The target is a reductase from Bombilactobacillus, or possibly one domain of it. The site spans several strands and their flanking helices and loops, mixing hydrophobic side chains with charged ones.

Target sequence: MLIKYSPDYQKIAMGFMSYIPELKDLDHLRMELKLYTTDSRHQLLLYKNNGGNFAGVIAVEIQNQQNQIVMVRYLSLSPAERSTNNIYQVLDEIQAYYPQAKIMGSIAVTPLILAWQQRQP

Starting minibinder, 63 residues: SNEEKVKELLGEMKEAADAGDEKEFYKKDNILLHYKEKLPEPLKDITFLIVKALIIALKKKNS

Backbone model:
Amino acid sequence: MLIKYSPDYQKIAMGFMSYIPELKDLDHLRMELKLYTTDSRHQLLLYKNNGGNFAGVIAVEIQNQQNQIVMVRYLSLSPAERSTNNIYQVLDEIQAYYPQAKIMGSIAVTPLILAWQQRQP
Amino acid sequence: SNEEKVKELLGEMKEAADAGDEKEFYKKDNILLHYKEKLPEPLKDITFLIVKALIIALKKKNS
């Protein structure tokens, strides 16, 4: 289940973002959090697993010109949630959250997007 | 200016894409993100589309 970020979830979101090596520095992490939570072209989503526990964070960049494009820039899951099937379930949930969007990835996320697109129907 | 910095970063990202250097591309894209938010909306749109094209080209280069 995907939940739009709110300030109540700041500590949780920052915890998952800290798994991303480029965001280990707290000042960079805070700048990135501000970007994804204050600019209309970006959204930060929290992932809840089937047990109702927060299990990850997803950062997207949205292009809304003629056809909506959603670029997944970060997909950070807790270590226990990183199975291939669970990643595909999260990507299915992202597609459902943006039902009209073409989903793509940043260079780092592109391999997951391509594998997800090539999975059995 | 923010526009000049964005142009510089996009040029560096193109060089990285031409070389198949995903690590350098990723590094420059993360820096670009913070400068491009300060552009007027039409330039943000153009920048997004350029980055999209470069990602596609880089993956083709490395495929």
């Amino acid at each position: 289940m995907l939940i739009k970020y709110s300030p109540d979830y700041q500590k949780i979101a920052m915890g998952f973002m800290s798994y991303i090596p480029e965001l280990k520095d707290l000042d960079h992490l805070r700048m990135e959090l501000k970007l994804y939570t204050t600019d209309s072209r970006h959204q930060l989503l929290l992932y809840k697993n089937n047990g109702g526990n927060f299990a990850g964070v997803i950062a997207v960049e949205i292009q809304n010109q003629q056809n909506q494009i959603v670029m997944v820039r970060y997909l950070s899951l807790s270590p226990a949630e990183r199975s291939t099937n669970n990643i595909y379930q999260v990507l299915d949930e992202i597609q459902a959250y943006y039902p009209q969007a073409k989903i793509m990835g940043s260079i780092a996320v592109t391999p997951l997007i391509l594998a997800w697109q090539q999975r059995q129907p | 200016s923010n526009e000049e910095k964005v142009k510089e970063l996009l040029g560096e990202m193109k060089e990285a894409a031409d070389a198949g250097d995903e690590k350098e591309f990723y590094k420059k894209d993360n820096i670009l993100l913070h400068y491009k938010e300060k552009l007027p909306e039409p330039l943000k749109d153009i920048t997004f589309l350029i980055v999209k094209a470069l990602i596609i080209a880089l993956k083709k280069k490395n495929s």

All structures and binding effects here are computed, not measured. Every replacement is in the binder, and each mutant is built on and compared with the best design so far.

## Mutant 1: positions 25 and 59

This mutant has histidine in place of Phe25 and arginine in place of Lys59. Phe25, in helix 2, rests on the target's Ile107, while Lys59, in helix 3, touches both Ile107 and Thr110. The pair is predicted to preserve affinity, so the starting design stays. Both new residues keep the same partners, probably because a ring replaces a ring and one long, basic side chain replaces another.

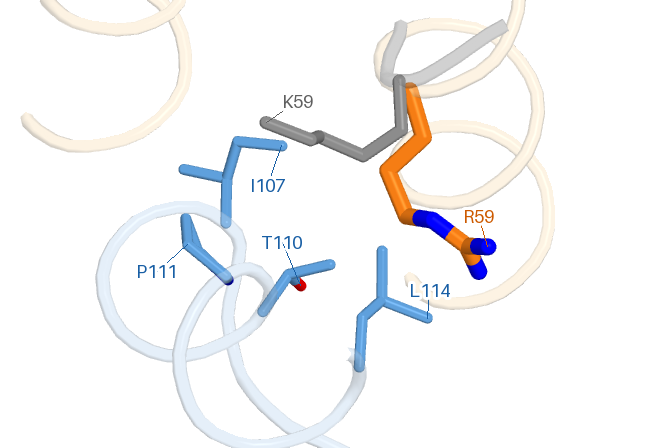
Arginine (orange) in place of Lys59 (gray), with target Ile107, Thr110, Pro111 and Leu114 in blue. Each close-up shows one of several predicted models, with close polar atoms joined by dashes; the discussion ignores those that don't recur across predictions.

## Mutant 2: positions 33 and 36

Next comes arginine in place of Leu33, with alanine in place of Lys36, both in helix 2. Leu33 lies against target Leu35, Tyr36, His42 and Arg73, and Lys36 forms a salt bridge with target Glu61, close to Arg73. In simulations, this mutant is predicted to bind far less favorably, and it is dropped. No reliable bound arrangement emerges, so its contacts are unknown. Adding positive charge beside Arg73 and removing a salt bridge could each be costly.

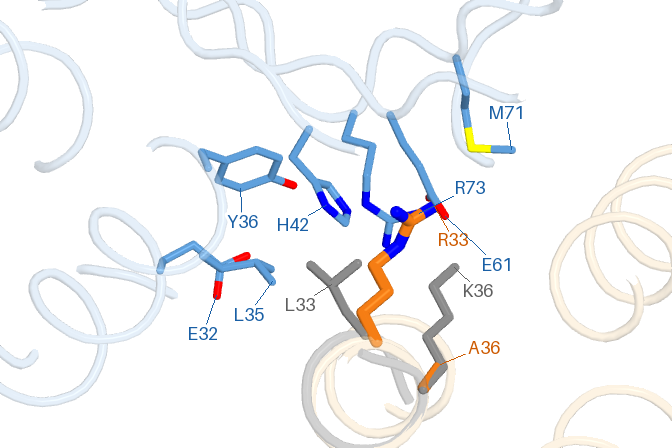
Arginine in place of Leu33 and alanine in place of Lys36, overlaid on the earlier pose near target Leu35, Glu61 and Arg73.

## Mutant 3: positions 41 and 48

Helix 3 takes histidine in place of Glu41 and tryptophan in place of Phe48. Glu41 makes a salt bridge and a backbone hydrogen bond with target Arg41, and Phe48 sits against target Glu61, Gln63, Ile69 and Met71. Following these replacements, the modelled complex is far less stable, so neither is kept. Again the binder cannot be placed with confidence. The larger ring may crowd its site, and the lost charge pair may add to the damage.

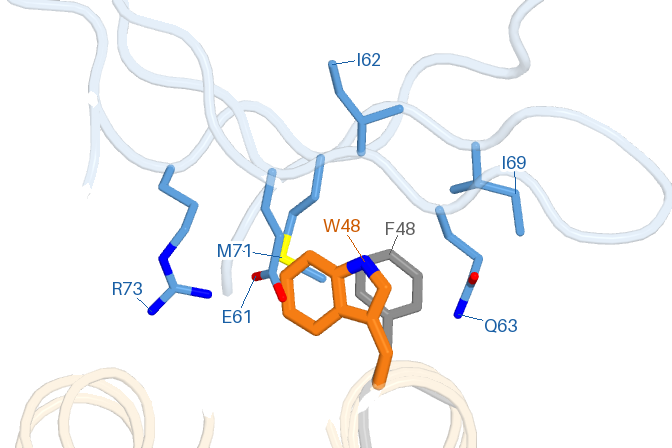
Tryptophan in place of Phe48, overlaid on the earlier pose near target Glu61, Gln63, Ile69 and Met71.

## Mutant 4: positions 26 and 33

Here helix 2 has arginine in place of both Tyr26 and Leu33. Tyr26 hydrogen-bonds to the target's Glu22 and touches its Ile107 and Ala108, while Leu33 covers the patch around target Leu35. The mutant is predicted to lower affinity sharply and is set aside.

Arg26 forms a salt bridge with target Glu22, and Arg33 forms one with target Glu32. However, Arg33 leaves the Leu35 patch and sits near the target's positive Arg73. Both mutants carrying Arg33 fare badly, which makes it a suspect, though it is never tested alone.

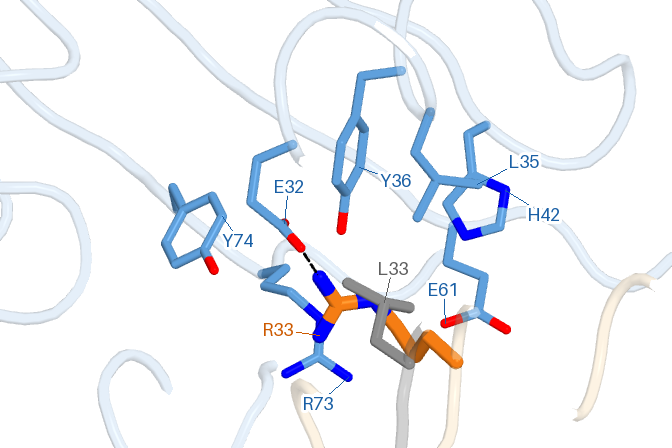
Arginine in place of Leu33, with target Glu32, Leu35, Tyr36, His42 and Arg73.

## Mutant 5: position 26

The only replacement is serine in place of Tyr26, whose ring contacts target Glu22, Ile107 and Ala108. In simulations, this mutant is predicted to bind more favorably, and it becomes the best design so far. Ser26 only grazes Ile107, and binder Asn30 loses its hydrogen bond to target Tyr74. Lost contacts do not explain a gain, but perhaps a bulky side chain costs more to accommodate here than it returns.

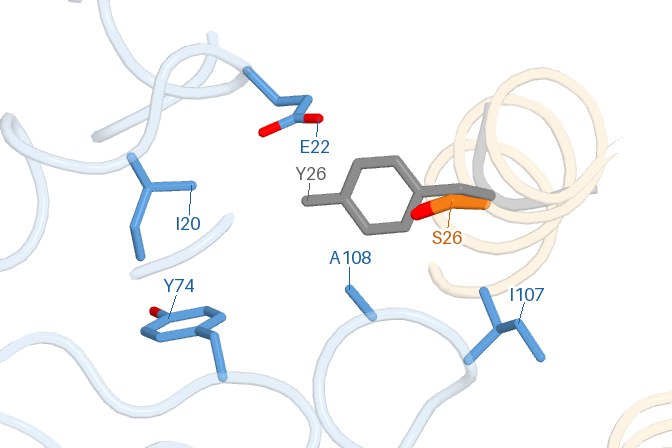
Serine in place of Tyr26, with target Glu22, Tyr74, Ile107 and Ala108.

## Mutant 6: positions 33 and 59

This one puts valine in place of both Leu33 and Lys59. Leu33 touches target Leu35, Tyr36, His42 and Arg73, and Lys59 touches target Ile107 and Thr110. With these replacements, the computed complex is more stable, and both carry forward.

Val33 keeps Leu35 and His42 as partners, and Val59 keeps Thr110. Binder Glu37 now meets target Asp39, and binder Lys36 is no longer close to Arg73. Compact hydrophobic side chains may let the helices settle better, but neither valine can be credited alone.

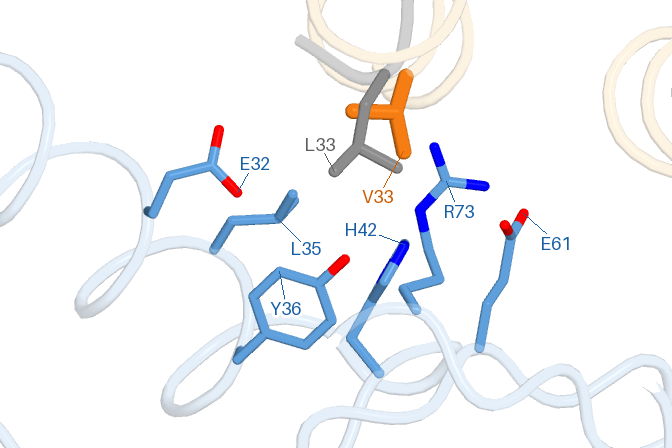
Valine in place of Leu33, with target Leu35, Tyr36, His42 and Arg73.

## Mutant 7: positions 26 and 37

Helix 2 gets glycine in place of Ser26 and alanine in place of Glu37. Ser26 just reaches target Ile107, while Glu37 presses against target Asp39 and His42, near the negative charges of both Asp39 and Glu61. The pair is predicted to enhance affinity, making this the best design so far.

Gly26 still brushes Ile107, and Ala37 lightly touches target Leu35 and Asp39. Binder Asn30 gains a hydrogen bond to target Arg73, although Lys36 is near that arginine again. Relief of repulsion between acids is a plausible reason, but the glycine may contribute too.

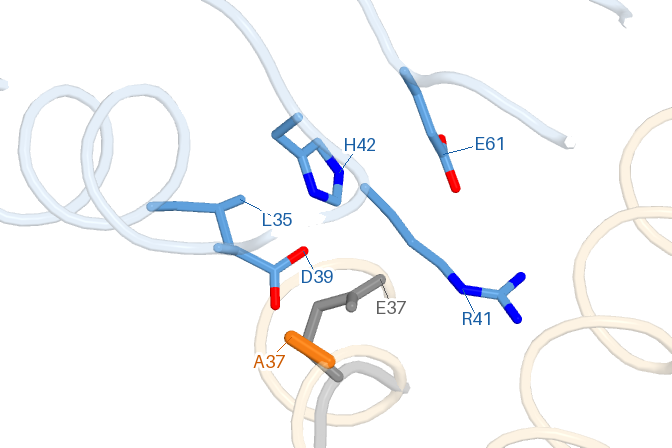
Alanine in place of Glu37, with target Leu35, Asp39, His42 and Glu61.

## Mutant 8: positions 22 and 52

The replacements are alanine in place of the binder's Glu22, which leans on target Ile107 from helix 2, and isoleucine in place of Lys52, which lies across target Ile69 and Met104 from helix 3. Computed binding is less favorable, so both are dropped. Ile52 keeps the lysine's partners, but Ala22 hardly reaches Ile107. Binder Ile55 also loses target Met104, and Val59 loses target Thr110, suggesting looser packing at this end of the interface.

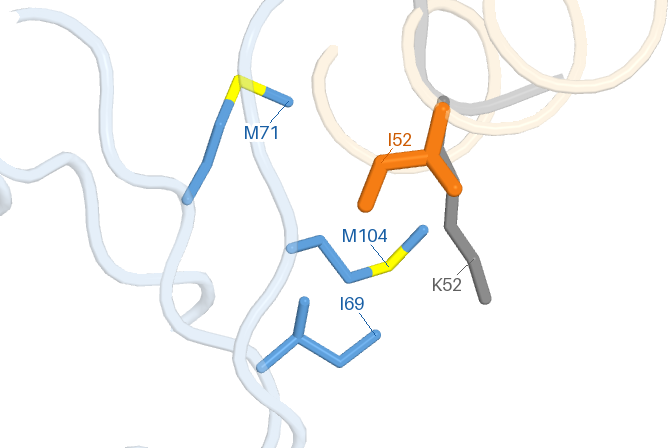
Isoleucine in place of Lys52, with target Ile69, Met71 and Met104.

## Mutant 9: position 41

This mutant has glutamine in place of Glu41, a salt-bridge partner of target Arg41. After the replacement, the modelled complex is less stable, and glutamate stays. Gln41 still touches Arg41 but cannot pair charges with it, and a new salt bridge from binder Lys44 to target Asp39 apparently fails to compensate. Since glutamine and glutamate are similar in size, charge is the likely difference.

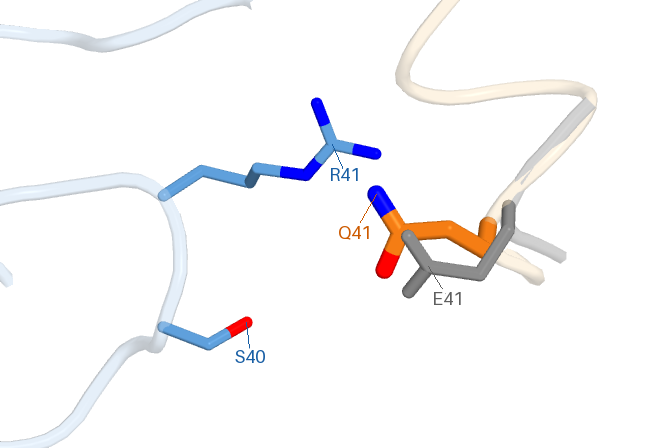
Glutamine in place of Glu41, with target Ser40 and Arg41.

## Mutant 10: positions 29 and 55

Here we have glutamate in place of Asp29 and lysine in place of Ile55. Asp29, in helix 2, pairs with target Arg73, and Ile55, in helix 3, rests on target Met71, Met104 and Ser106. The mutant is predicted to lower affinity and is not kept.

Glu29 retains the salt bridge. Lys55 hydrogen-bonds to the backbone of target Gly105 and touches Ser106 and Ile107, but leaves both methionines, while Val59 loses target Thr110. Lost hydrophobic packing seems the likelier cause, though the longer acid cannot be ruled out.

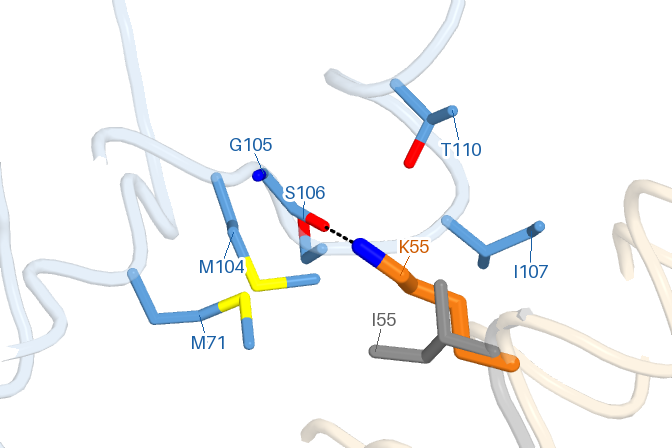
Lysine in place of Ile55, with target Met71, Met104, Gly105, Ser106 and Ile107.

## Mutant 11: position 24

Helix 2 takes threonine in place of Glu24, which has no lasting contact with the target. In simulations, the mutant is predicted to bind about as favorably as the best design so far, which stands. Thr24 finds no steady partner either, as expected of a position outside the interface.

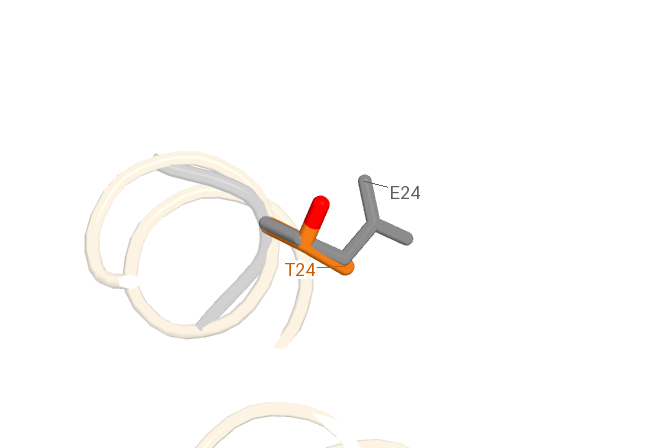
Threonine in place of Glu24, with no target residue near enough to draw.

## Mutant 12: position 41

This time it is aspartate in place of Glu41, opposite target Arg41. Following the replacement, the computed complex is about equally stable, and Glu41 is retained. Asp41 makes the same salt bridge. Taken with the glutamine result, this suggests that charge matters more here than length.

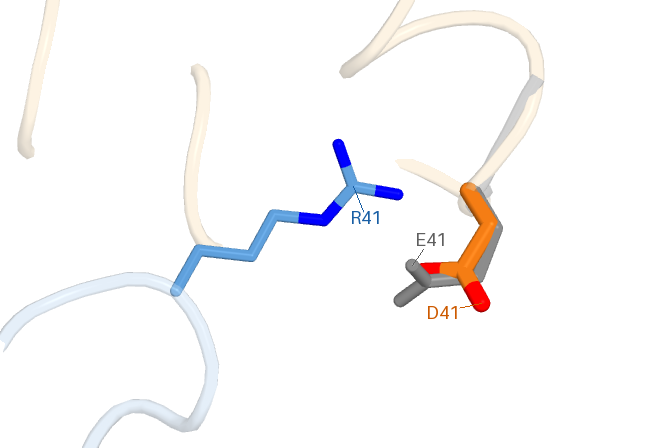
Aspartate in place of Glu41, with target Arg41.

## Mutant 13: positions 22 and 52

This mutant combines aspartate in place of the binder's Glu22, which touches target Ile107, with proline in place of Lys52, which touches target Ile69 and Met104. Predicted affinity falls, and the pair is discarded.

Asp22 keeps Ile107, and Pro52 meets target Gln63, Met71 and Met104. Binder Phe48 trades target Ile69 for Arg41 and His42, and binder Asp45 loses its hydrogen bond to target Gln65. Proline lacks the backbone hydrogen-bond donor that a helix uses, so it may distort helix 3.

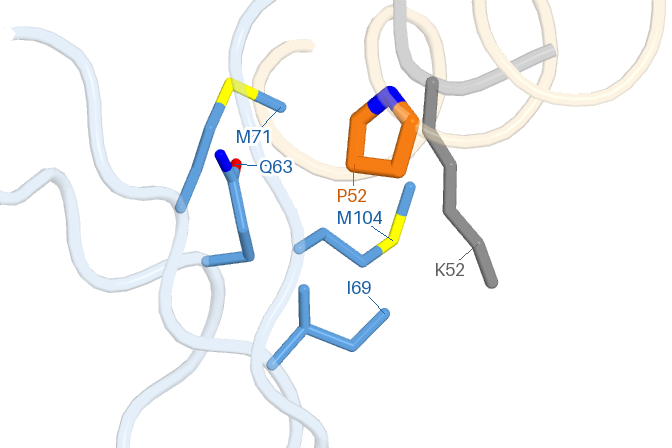
Proline in place of Lys52, with target Gln63, Ile69, Met71 and Met104.

## Mutant 14: positions 41 and 44

Helix 3 has aspartate in place of Glu41 and tyrosine in place of Lys44. Glu41 pairs with target Arg41, and Lys44 lies against that arginine despite their like charges. Computed binding is about as favorable as before, so neither is adopted.

Asp41 keeps the salt bridge, and Tyr44 rests on Arg41 and hydrogen-bonds to the backbone of target Ile62. Binder Ala37 and Leu39 gain backbone hydrogen bonds to Arg41, but Asp45 loses its salt bridge there. The gains and losses may cancel.

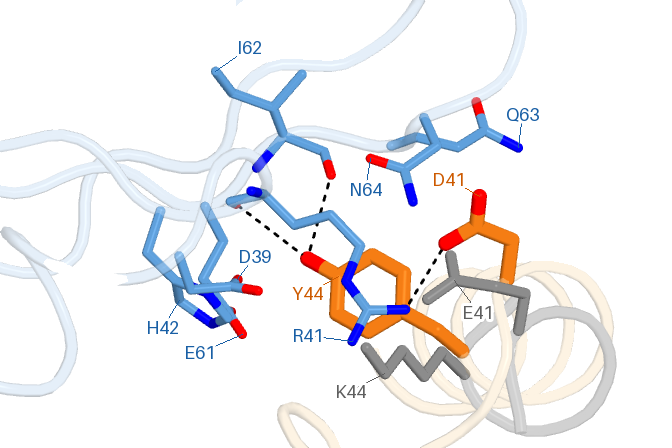
Tyrosine in place of Lys44 and aspartate in place of Glu41, with target Asp39, Arg41 and Ile62.

## Mutant 15: positions 5 and 41

Isoleucine in place of Lys5 accompanies aspartate in place of Glu41. Lys5, in helix 1, has no regular target partner, whereas Glu41 pairs with target Arg41. The modelled complex is about equally stable afterwards, and the design is unchanged. Ile5 stays out of the interface and Asp41 holds the salt bridge, consistent with the result for aspartate alone.

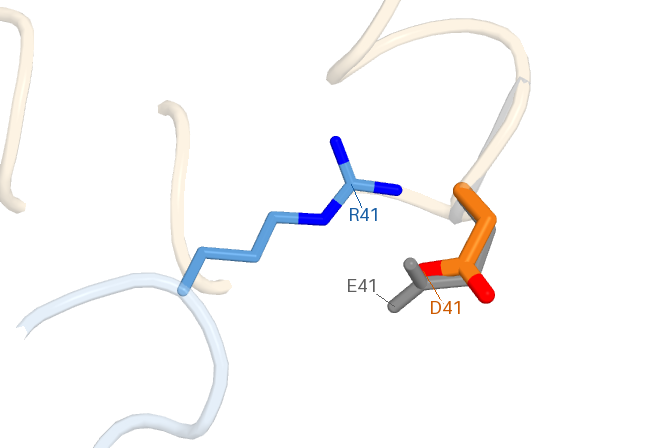
Aspartate in place of Glu41, beside target Arg41.

## Mutant 16: positions 12 and 33

This mutant has glutamine in place of Glu12, a helix 1 residue without steady target contact, and alanine in place of Val33, which rests on target Leu35. It is predicted to preserve affinity and is not carried forward.

Gln12 remains out of contact, and Ala33 only skims target Leu35 and Arg73. Binder Lys44 gains a salt bridge to target Asp39, while Asn30 loses its hydrogen bond to Arg73. Position 33 seems to tolerate a smaller side chain.

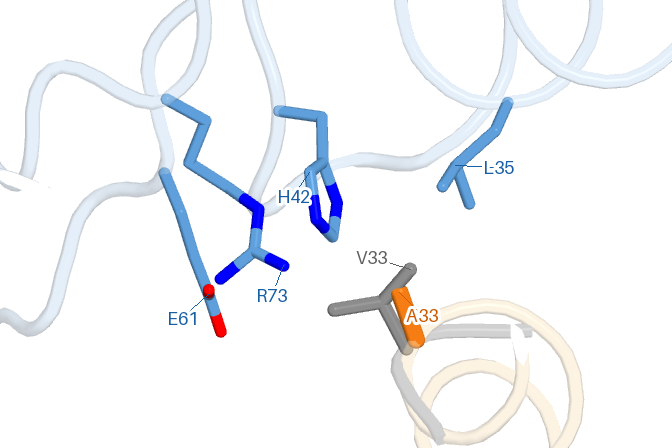
Alanine in place of Val33, with target Leu35, His42, Glu61 and Arg73.

## What this target wants from a binder

The best design overall is mutant 7, predicted to bind far better than the start. It carries glycine in place of Tyr26, valine in place of Leu33, alanine in place of Glu37 and valine in place of Lys59.

Final sequence: SNEEKVKELLGEMKEAADAGDEKEFGKKDNILVHYKAKLPEPLKDITFLIVKALIIALVKKNS

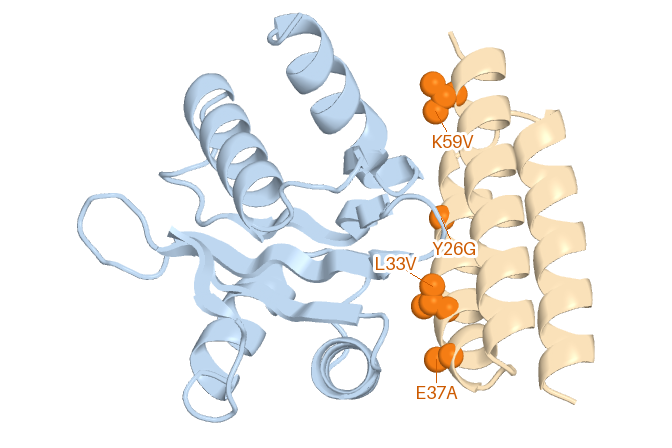
The whole final complex, with the target pale blue, the binder pale orange and the side chains that differ from the start as orange spheres.

Helices 2 and 3 carry this confidently modelled interface. The predictions favor keeping its hydrophobic packing: Phe48 and Ile55 over the target's Ile69, Met71 and Met104 patch, helped by the long side chain of Lys52. Binder Glu22, Phe25 and Leu58 surround target Ile107, and Val59 meets target Thr110.

Among polar positions, the clearest preference is for an acid at binder position 41, facing target Arg41. The model also pairs binder Asp45 with Arg41, Asp29 and Asn30 with target Arg73, Lys36 with target Glu61, and His34 with target Glu32, though none of these is tested alone.

Along helix 2, the predictions favor small residues: serine or glycine at 26, valine or alanine at 33, and alanine rather than an acid at 37. They disfavor a neutral residue at 41 and, on the weaker evidence of paired replacements, arginine at 33, tryptophan at 48, proline or isoleucine at 52, and lysine at 55.